# Side-chain chemistry between a helical minibinder and SsrA-binding protein

The site considered here on bacterial SsrA-binding protein poses a problem of mixed chemistry. Its hydrophobic side chains lie among lysines, arginines and aspartates, so a binder must cover nonpolar surface without stranding charged groups away from water.

Target sequence: MSKKAPGANVIAQNKKARHIYELSDNHEAGISLTGSEVKSLRAGHVNFRDSYVDFRNGEAFLVGLHIAPYDNAGYAQHDPDRDRKLLLHAHEIENLARSVEQKGYTVVPTKLYFARGKVKVDIAVGRGKKLHDQREDLKRRAEDRDTQRELARF

Starting binder sequence: SEEEREELRELLEFLRETREEIQEQEERERREGRRGQNSYRAQRRRRIRRQFYRLMEEQIQLVIRLLQQ

Predicted starting complex, target first:
């Protein structure tokens, strides 16, 4: 399951990370959540902020993700800013931890979504974005816009 | 091209709004006070946040320079 299924129910995308980092080495991870956190995610009450993945003792944690309290009645008991354990295969954790040790690399969440009734998070290796990469991304967007206008005339 | 410049202006606006949001969040966190946290986790959190902010500022300056051409 290295790629997300088309049509997955997207909760949120980390637009900040996509603009700031050059992203590679994508992985889908499970994430350990409480019931109240899942309810807040269904309502879209989440913010990626400056979150990242921290590796500790062969485990991976998503740090800095904000999931707002769901309700003032009973379910508003989760800490909105707690570290959350990610569910990844051991070899994935080992490979990603190695990438973090390289200069300038950070592992960041890129997307939260529901798949088969469970919350999943995409994570990727990020490094500083170069001027050339920025220009190519903008050029591709402009070409796509021109193509869609041409097709609309038919 | 004009379309490229339009995309750069939209990106610049997005980055500036993001900078404002992060600054507001940081100020809110200072006021609400997590004093005296010196754990390795707290130090790493602060380092990553500074890196995130630095990379964002670099992107803002890059976009500004591209718009000046």
């Amino acid at each position: 399951m290295s790629k997300k299924a088309p049509g997955a129910n997207v909760i949120a995308q980390n637009k900040k990370a996509r603009h700031i980092y050059e992203l590679s080495d994508n992985h889908e991870a499970g994430i350990s959540l409480t019931g109240s956190e899942v309810k807040s995610l269904r309502a879209g009450h989440v913010n990626f902020r400056d979150s990242y993945v921290d590796f500790r003792n062969g485990e991976a944690f998503l740090v800095g993700l904000h999931i707002a309290p769901y309700d003032n009645a009973g379910y508003a008991q989760h800490d909105p800013d707690r570290d959350r354990k990610l569910l990844l295969h051991a070899h994935e954790i080992e490979n990603l931890a190695r990438s973090v040790e390289q200069k300038g690399y950070t592992v960041v969440p890129t997307k939260l979504y529901f798949a088969r009734g469970k919350v999943k998070v995409d994570i990727a290796v990020g490094r500083g974005k170069k001027l050339h990469d920025q220009r190519e991304d903008l050029k591709r967007r402009a070409e796509d816009r021109d193509t869609q206008r041409e097709l609309a005339r038919f | 091209s004009e379309e490229e410049r339009e995309e750069l202006r939209e990106l610049l606006e997005f980055l500036r709004e993001t900078r404002e949001e992060i600054q507001e969040q940081e100020e809110r966190e200072r006021r609400e006070g997590r004093r005296g946290q010196n754990s390795y986790r707290a130090q790493r959190r602060r380092r990553i946040r500074r890196q995130f902010y630095r990379l964002m500022e670099e992107q803002i300056q890059l976009v500004i320079r591209l718009l000046q051409q």

The 69-residue binder presents two helices. The first meets the target around Lys16, His19 and Leu138; the second runs from target Tyr52 and Asp50 past Ile20 and Tyr21 to Leu131. Each step substitutes binder residues in the working design, the best found so far. All structures and outcomes are computed rather than measured, and may be mistaken.

## The surface around target Asp50 and Tyr52

Step 1 changes Ile22 to Leu, Tyr40 to Arg and Gln51 to Glu. Only Gln51 has a steady partner beforehand, hydrogen bonding to target Thr106. Against the starting design, predicted binding is stronger, and all three are kept. Leu22 now rests on target Arg49, while the Thr106 bond and a salt bridge from binder Glu21 to target Lys16 disappear. The new packing may help, but its contribution is not isolated.

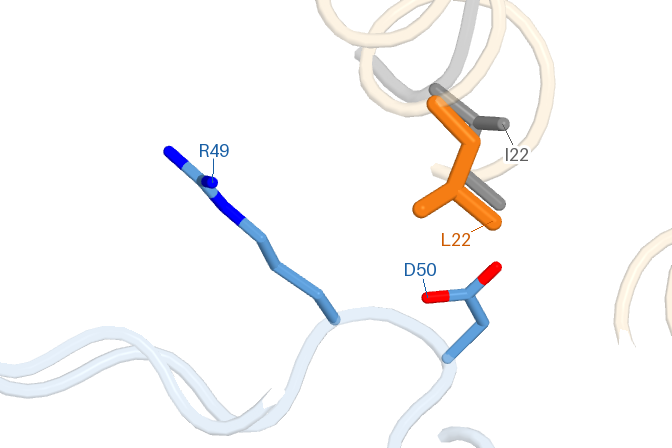
Ile22 to Leu near target Arg49 and Asp50, with the old side chain gray, the new one orange and target residues blue. Each close-up shows one of several predicted models, with close polar atoms joined by dashes; the text counts only contacts that most of the models share.

Step 2 changes Gln25 to Met, Arg44 to His and Arg45 to Tyr. On the target, Gln25 hydrogen bonds to Arg49, Arg44 pairs with Asp54, and Arg45 lies against Tyr52 and Val63. Once these substitutions are introduced, the modelled interaction weakens, and they are dropped. Tyr45 gains a hydrogen bond to target Asp50, but Met25 and His44 offer only packing, perhaps a poor exchange on so polar a surface.

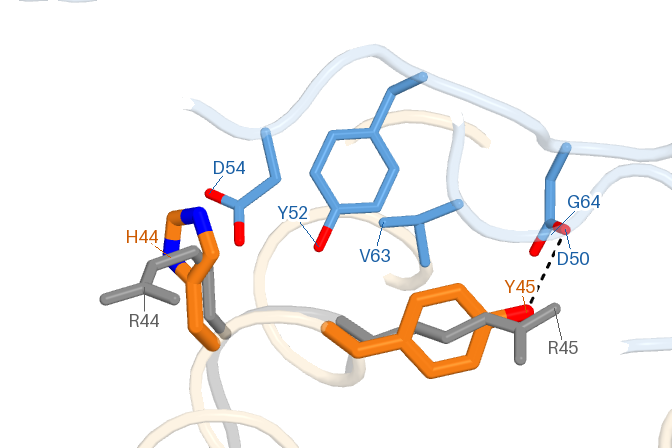
Arg45 to Tyr and Arg44 to His beside target Asp50, Tyr52, Asp54 and Val63.

Step 3 changes Phe52 to Gln and Leu62 to Ile. Phe52 sits among target Lys16, Ile20, Tyr21 and Asp50, and Leu62 touches target Leu131. What the pair does to predicted binding is strengthen it, and both join the working design. Gln52 retains the ring's neighbours and hydrogen bonds to Lys16 and Tyr21, while Ile62 also reaches target Lys130 and Gln134. An amide plausibly suits this pocket because it satisfies polar groups that a phenyl ring merely covers.

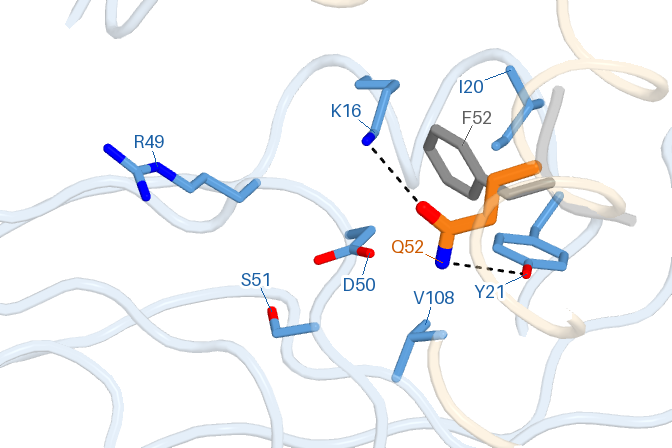
Phe52 to Gln among target Lys16, Ile20, Tyr21 and Asp50.

Step 4 changes Ile48 to Val, against target Tyr52, and Met56 to Leu, against target Lys16 and Ile20. Relative to the working design, computed binding is about equivalent, and neither is adopted. Val48 still meets Tyr52 and Leu56 still meets Ile20, so these conservative exchanges seem to preserve enough packing.

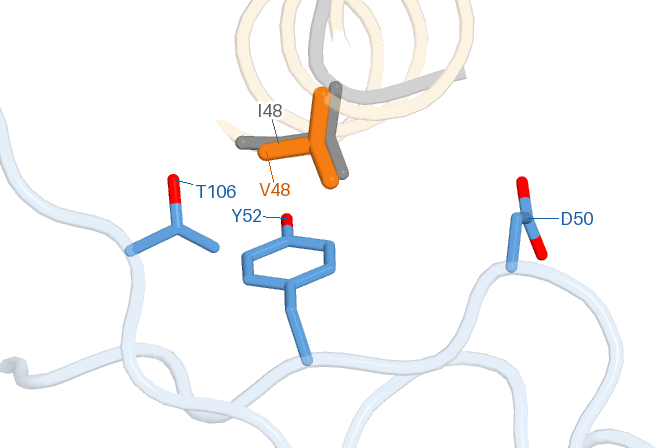
Ile48 to Val near target Asp50, Tyr52 and Thr106.

Step 5 changes Leu11 to Tyr, Arg44 to His and Gln52 to Glu. Leu11 touches target His19, Arg44 engages target Tyr52 and Asp54, and Gln52 bonds to target Lys16 and Tyr21. With these in place, the predicted interaction weakens greatly, and the set is rejected. No reliable bound arrangement emerges, so repulsion between Glu52 and target Asp50 is only a conjecture.

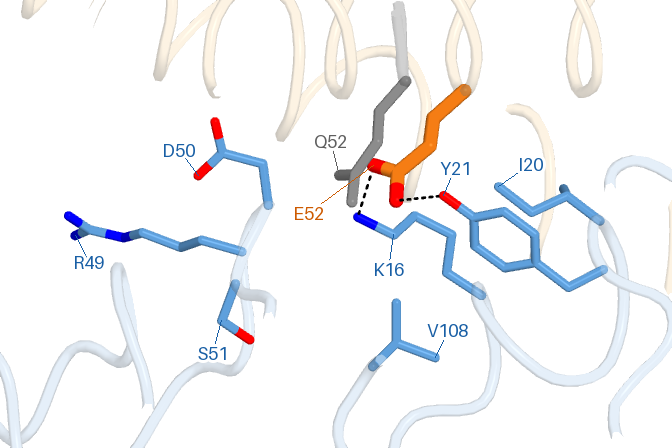
Gln52 to Glu with target Lys16, Tyr21 and Asp50.

Step 6 changes Arg44 to Glu and Ile48 to Thr. Both original residues lie on target Tyr52, and the arginine also pairs with target Asp54. The effect is to weaken predicted binding severely, and both are discarded. The binder cannot be placed with confidence; an acid facing Asp54 and reduced nonpolar cover for Tyr52 could each contribute.

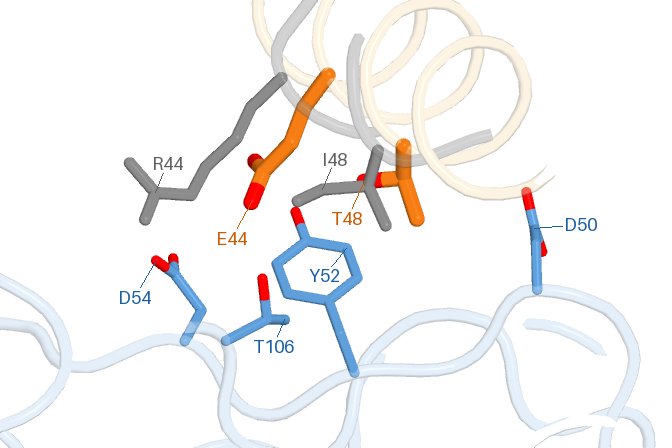
Arg44 to Glu and Ile48 to Thr, overlaid on the earlier pose, near target Tyr52 and Asp54.

Step 7 changes Arg44 to Lys, again beside target Tyr52 and Asp54, and Leu66 to Ile, where leucine contacts target Leu131 and Arg135. The variant is predicted to be roughly equivalent to the working design, which stands. Lys44 maintains the salt bridge and the Tyr52 contact. Ile66 only grazes the target, apparently at little cost.

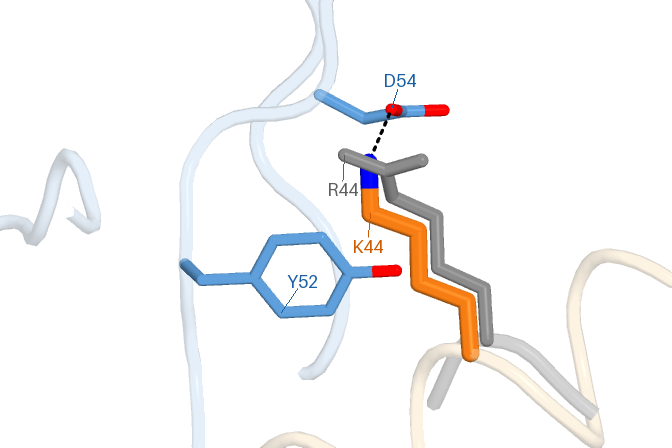
Arg44 to Lys beside target Tyr52 and Asp54.

Step 8 changes Gln52 to Asn and Gln69 to Phe. Gln52 bonds to target Lys16 and Tyr21, whereas the terminal Gln69 scarcely reaches target Arg135. Once both are introduced, the computed interaction weakens sharply, and neither is kept. The bound geometry is uncertain. Asparagine may be too short for glutamine's hydrogen bonds, although Phe69 could also be responsible.

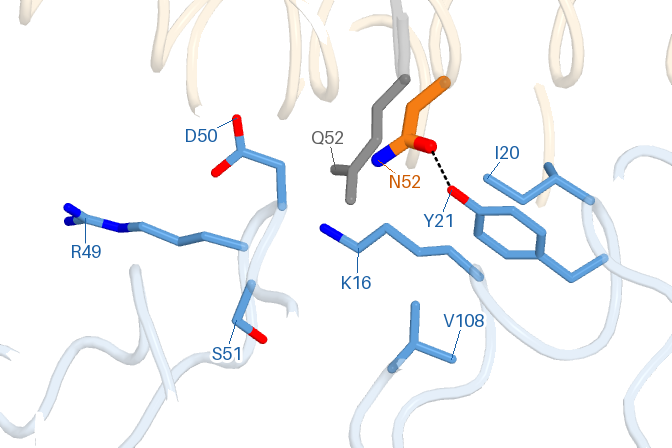
Gln52 to Asn among target Lys16, Ile20, Tyr21 and Asp50.

## The target's helices and the neighbouring aspartates

Step 9 changes Glu7 to Ala and Phe14 to Leu. Glu7 forms salt bridges with target Arg141 and Arg145, and Phe14 spans target Lys15, Lys16 and His19. What this does to modelled binding is weaken it, so the originals stay. Ala7 loses the bridges, Leu14 retains only His19, and binder Gln52 loses its bond to Lys16. Both lost charge pairing and reduced coverage are plausible causes.

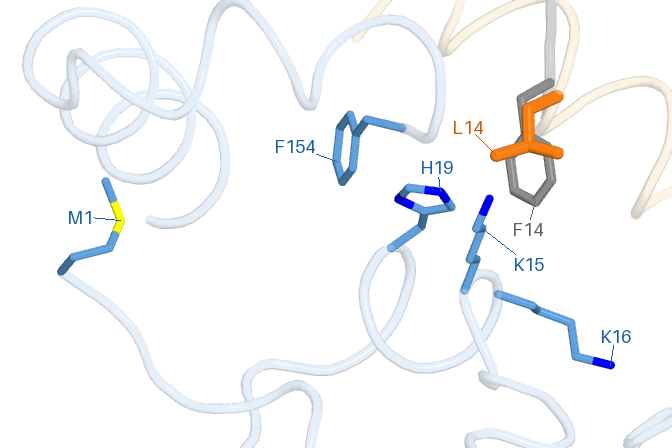
Phe14 to Leu near target Lys15, Lys16 and His19.

Step 10 changes binder Arg44 to Tyr and Arg49 to His; these arginines pair with target Asp54 and Asp50, respectively. Compared with the working design, expected binding is about the same, and the pair is set aside. Tyr44 lies against target Tyr52 and His49 hydrogen bonds to Asp50, suggesting that neither salt bridge is indispensable when other compatible contacts remain.

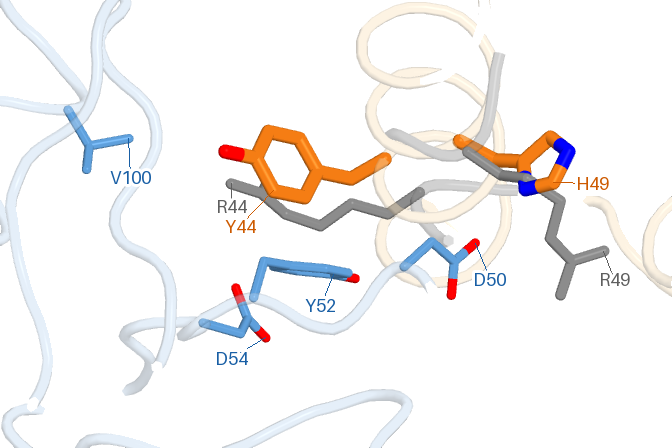
Arg44 to Tyr and Arg49 to His with target Asp50, Tyr52 and Asp54.

Step 11 changes Glu4 to Tyr and Leu22 to Glu. Glu4 only brushes target Leu138, Ala142 and Arg145, and Leu22 now has just a marginal contact with target Lys16. Once they are replaced, the predicted interaction strengthens, and both substitutions are carried forward. Tyr4 settles against target Leu138 and Lys139, while Glu22 forms a salt bridge with Lys16. Each turns a glancing contact into a complementary one, and either could account for the gain.

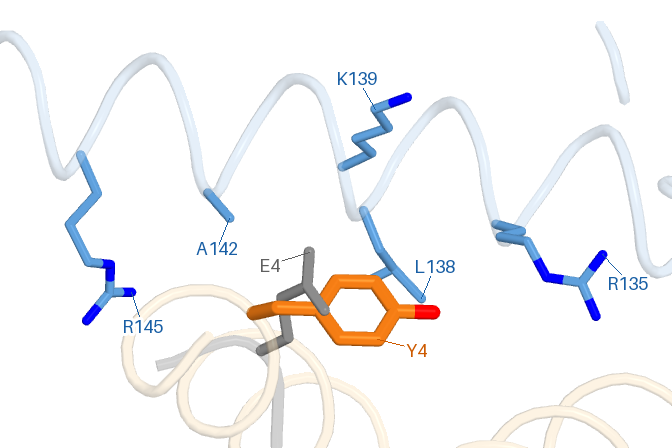
Glu4 to Tyr near target Leu138, Lys139, Ala142 and Arg145.

Step 12 changes Gln37 to Asp, in a loop without steady target contact, and Met56 to Leu, where methionine now skims target Lys16 and Ile20. This leaves computed binding essentially as it is, and neither is retained. Asp37 finds no partner, and Leu56 rests on Ile20 without evident benefit.

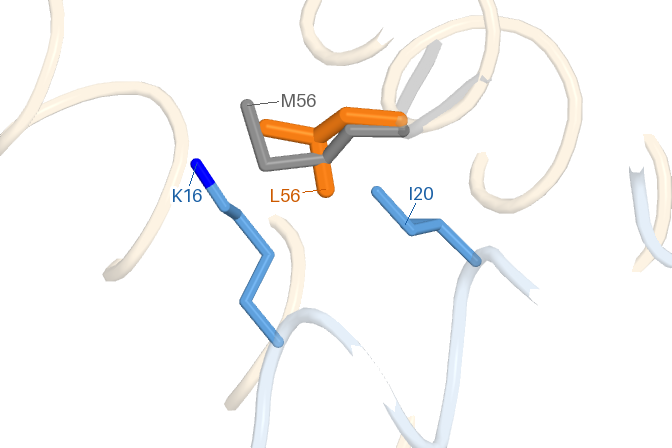
Met56 to Leu beside target Lys16 and Ile20.

## The pocket at target Lys16 and Tyr21, and the periphery

Step 13 changes Gln52 to Phe, at the hydrogen bonds to target Lys16 and Tyr21, and Ile62 to Phe, against target Leu131 and Gln134. Predicted binding is far weaker than for the working design, which is kept. Phe52 occupies the pocket without those bonds. Phe62 additionally reaches target Arg135, while binder Leu8 and Leu11 lose some packing. The missing bonds probably matter, though bulk at position 62 may also disturb the fit.

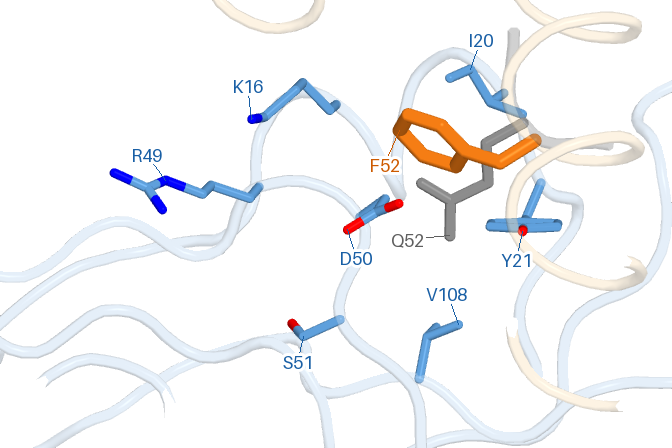
Gln52 to Phe among target Lys16, Ile20, Tyr21 and Asp50.

Step 14 changes Arg41 to Lys and Met56 to Lys. Arg41 pairs with target Asp83 close to the like charge of target Arg56; binder Met56 lightly touches target Lys16 and Ile20. With the lysines introduced, the modelled interaction weakens greatly, and both are rejected. There is no dependable structure to interpret, but Lys56 might be repelled by Lys16, and Lys41 might reach Asp83 less well.

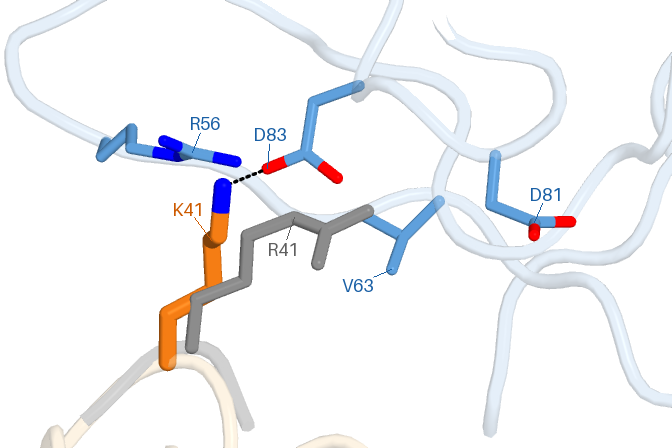
Arg41 to Lys near target Arg56, Asp81 and Asp83.

Step 15 changes Gln23 to Arg and binder Val63 to Thr, at positions lacking any steady target contact. Their effect is to leave predicted binding about where it was, and they are not adopted. Neither new residue engages the target, which likely explains the result, although a salt bridge appears between binder Arg34 and target Asp81.

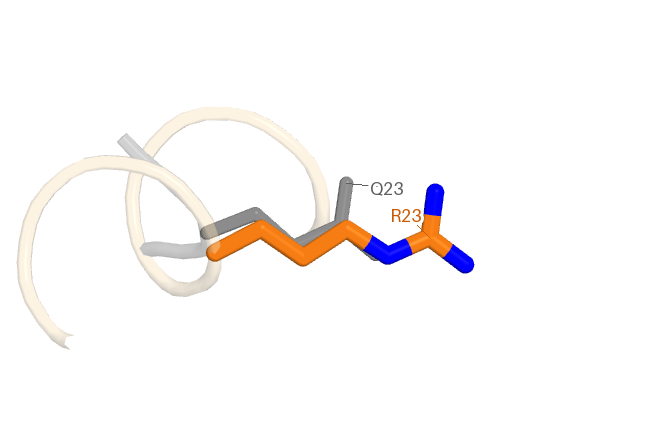
Gln23 to Arg, with no target residue close enough to be drawn.

Step 16 changes Glu22 to Ile and Gln52 to Phe. Both existing residues make polar contacts with target Lys16, and Gln52 also bonds to target Tyr21. Against the working design, computed binding is far weaker, and the pair is dropped. Ile22 makes no lasting contact and Phe52 supplies packing alone, consistent with Lys16 needing polar partners.

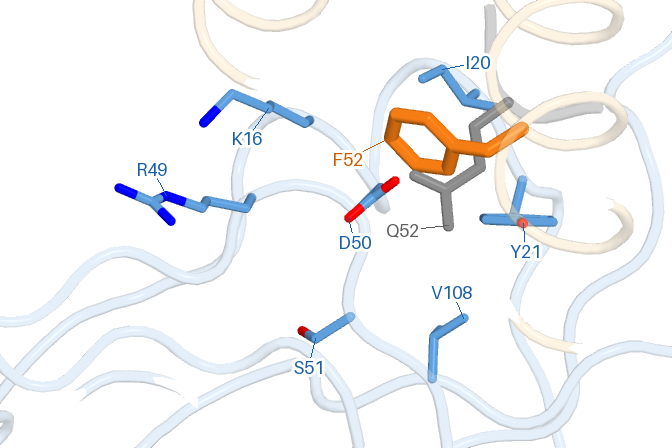
Gln52 to Phe with target Lys16, Ile20, Tyr21 and Asp50.

## Target His19 and the adjoining surfaces

Step 17 changes Leu15 to Tyr, at the fringe of target His19, and Ile48 to Met, on target Tyr52. Once these are introduced, the predicted interaction weakens, and neither is kept. Tyr15 hydrogen bonds to the His19 backbone and to target Gln134, and Met48 stays on Tyr52. Binder Gln52, however, loses its bond to target Tyr21, which may outweigh the additions.

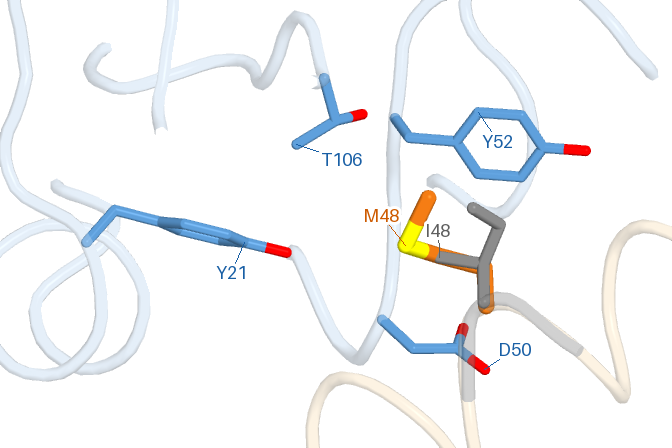
Ile48 to Met near target Tyr21, Asp50, Tyr52 and Thr106.

Step 18 changes Leu15 to Ala and Met56 to Trp. The originals make only faint contact, Leu15 with target His19 and Met56 with target Lys16 and Ile20. What the pair does to expected binding is weaken it drastically, and it is discarded. No trustworthy complex is obtained. Tryptophan may crowd the interface, or alanine may loosen the binder's own packing.

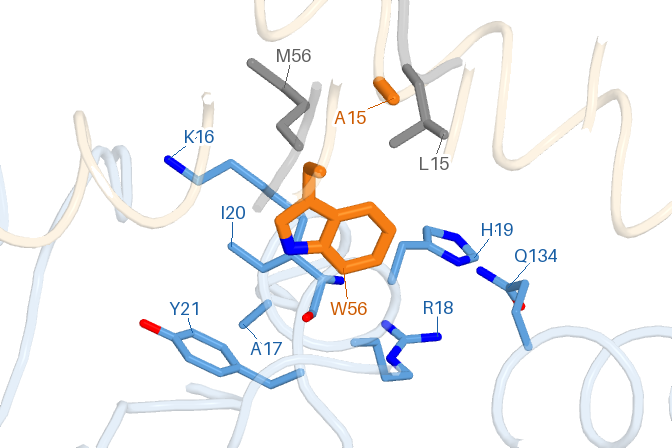
Met56 to Trp and Leu15 to Ala, overlaid on the earlier pose, near target Lys16, His19 and Ile20.

Step 19 changes Leu11 to Gln and binder Arg49 to Asp. Leu11 nestles among target His19, Gln134 and Leu138, and the arginine pairs with target Asp50. Predicted binding is much weaker than for the working design, which remains unchanged. Gln11 hydrogen bonds to Gln134 but leaves Leu138, and Asp49 brings a like charge to Asp50. Repulsion and lost hydrophobic contact are both likely contributors.

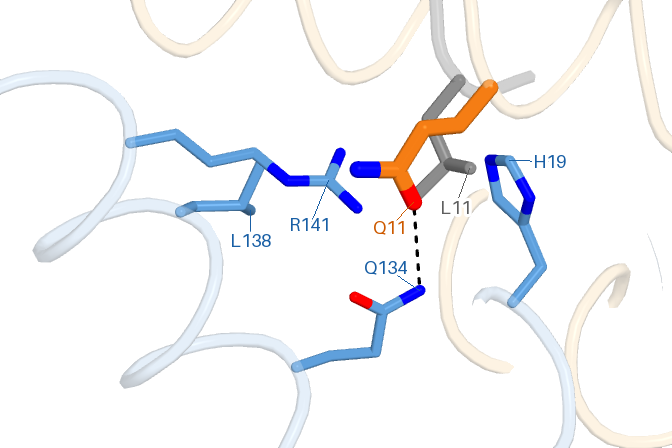
Leu11 to Gln among target His19, Gln134, Leu138 and Arg141.

## What the target asks of a binder

The best design is that of step 11, predicted to bind far better than the start. Its net substitutions are Glu4 to Tyr, Ile22 to Glu, Tyr40 to Arg, Gln51 to Glu, Phe52 to Gln and Leu62 to Ile, and its interface is modelled with confidence.

Final binder sequence: SEEYREELRELLEFLRETREEEQEQEERERREGRRGQNSRRAQRRRRIRREQYRLMEEQIQIVIRLLQQ

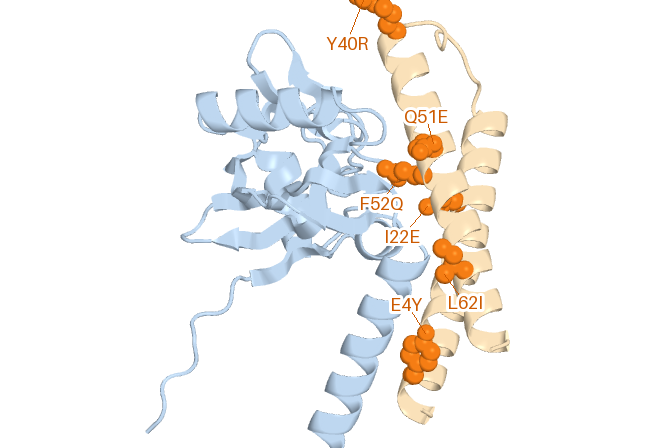
The final complex, with the target pale blue, the binder pale orange and side chains that differ from the start as orange spheres.

Because every step combines substitutions, preferences at single positions are inferences. The predictions most consistently favor glutamine at binder position 52, where it hydrogen bonds to target Lys16 and Tyr21. Along the first helix they favor an acid at 22 for Lys16, an acid at 7 for target Arg141 and Arg145, and aromatic residues at 4 and 14 with leucine at 11 to cover the surface around target Leu138 and His19.

Along the second helix, they favor branched aliphatic residues at 48 and 62, against target Tyr52 and Leu131. Binder positions 44 and 49 face aspartates and suit arginine, although lysine or tyrosine at 44 and histidine at 49 appear tolerated. The predictions disfavor variants with acids at 44 or 49, with lysine or tryptophan at 56, or with phenylalanine, asparagine or glutamate at 52. Overall, they reward nonpolar coverage that leaves the target's nearby polar groups with suitable partners.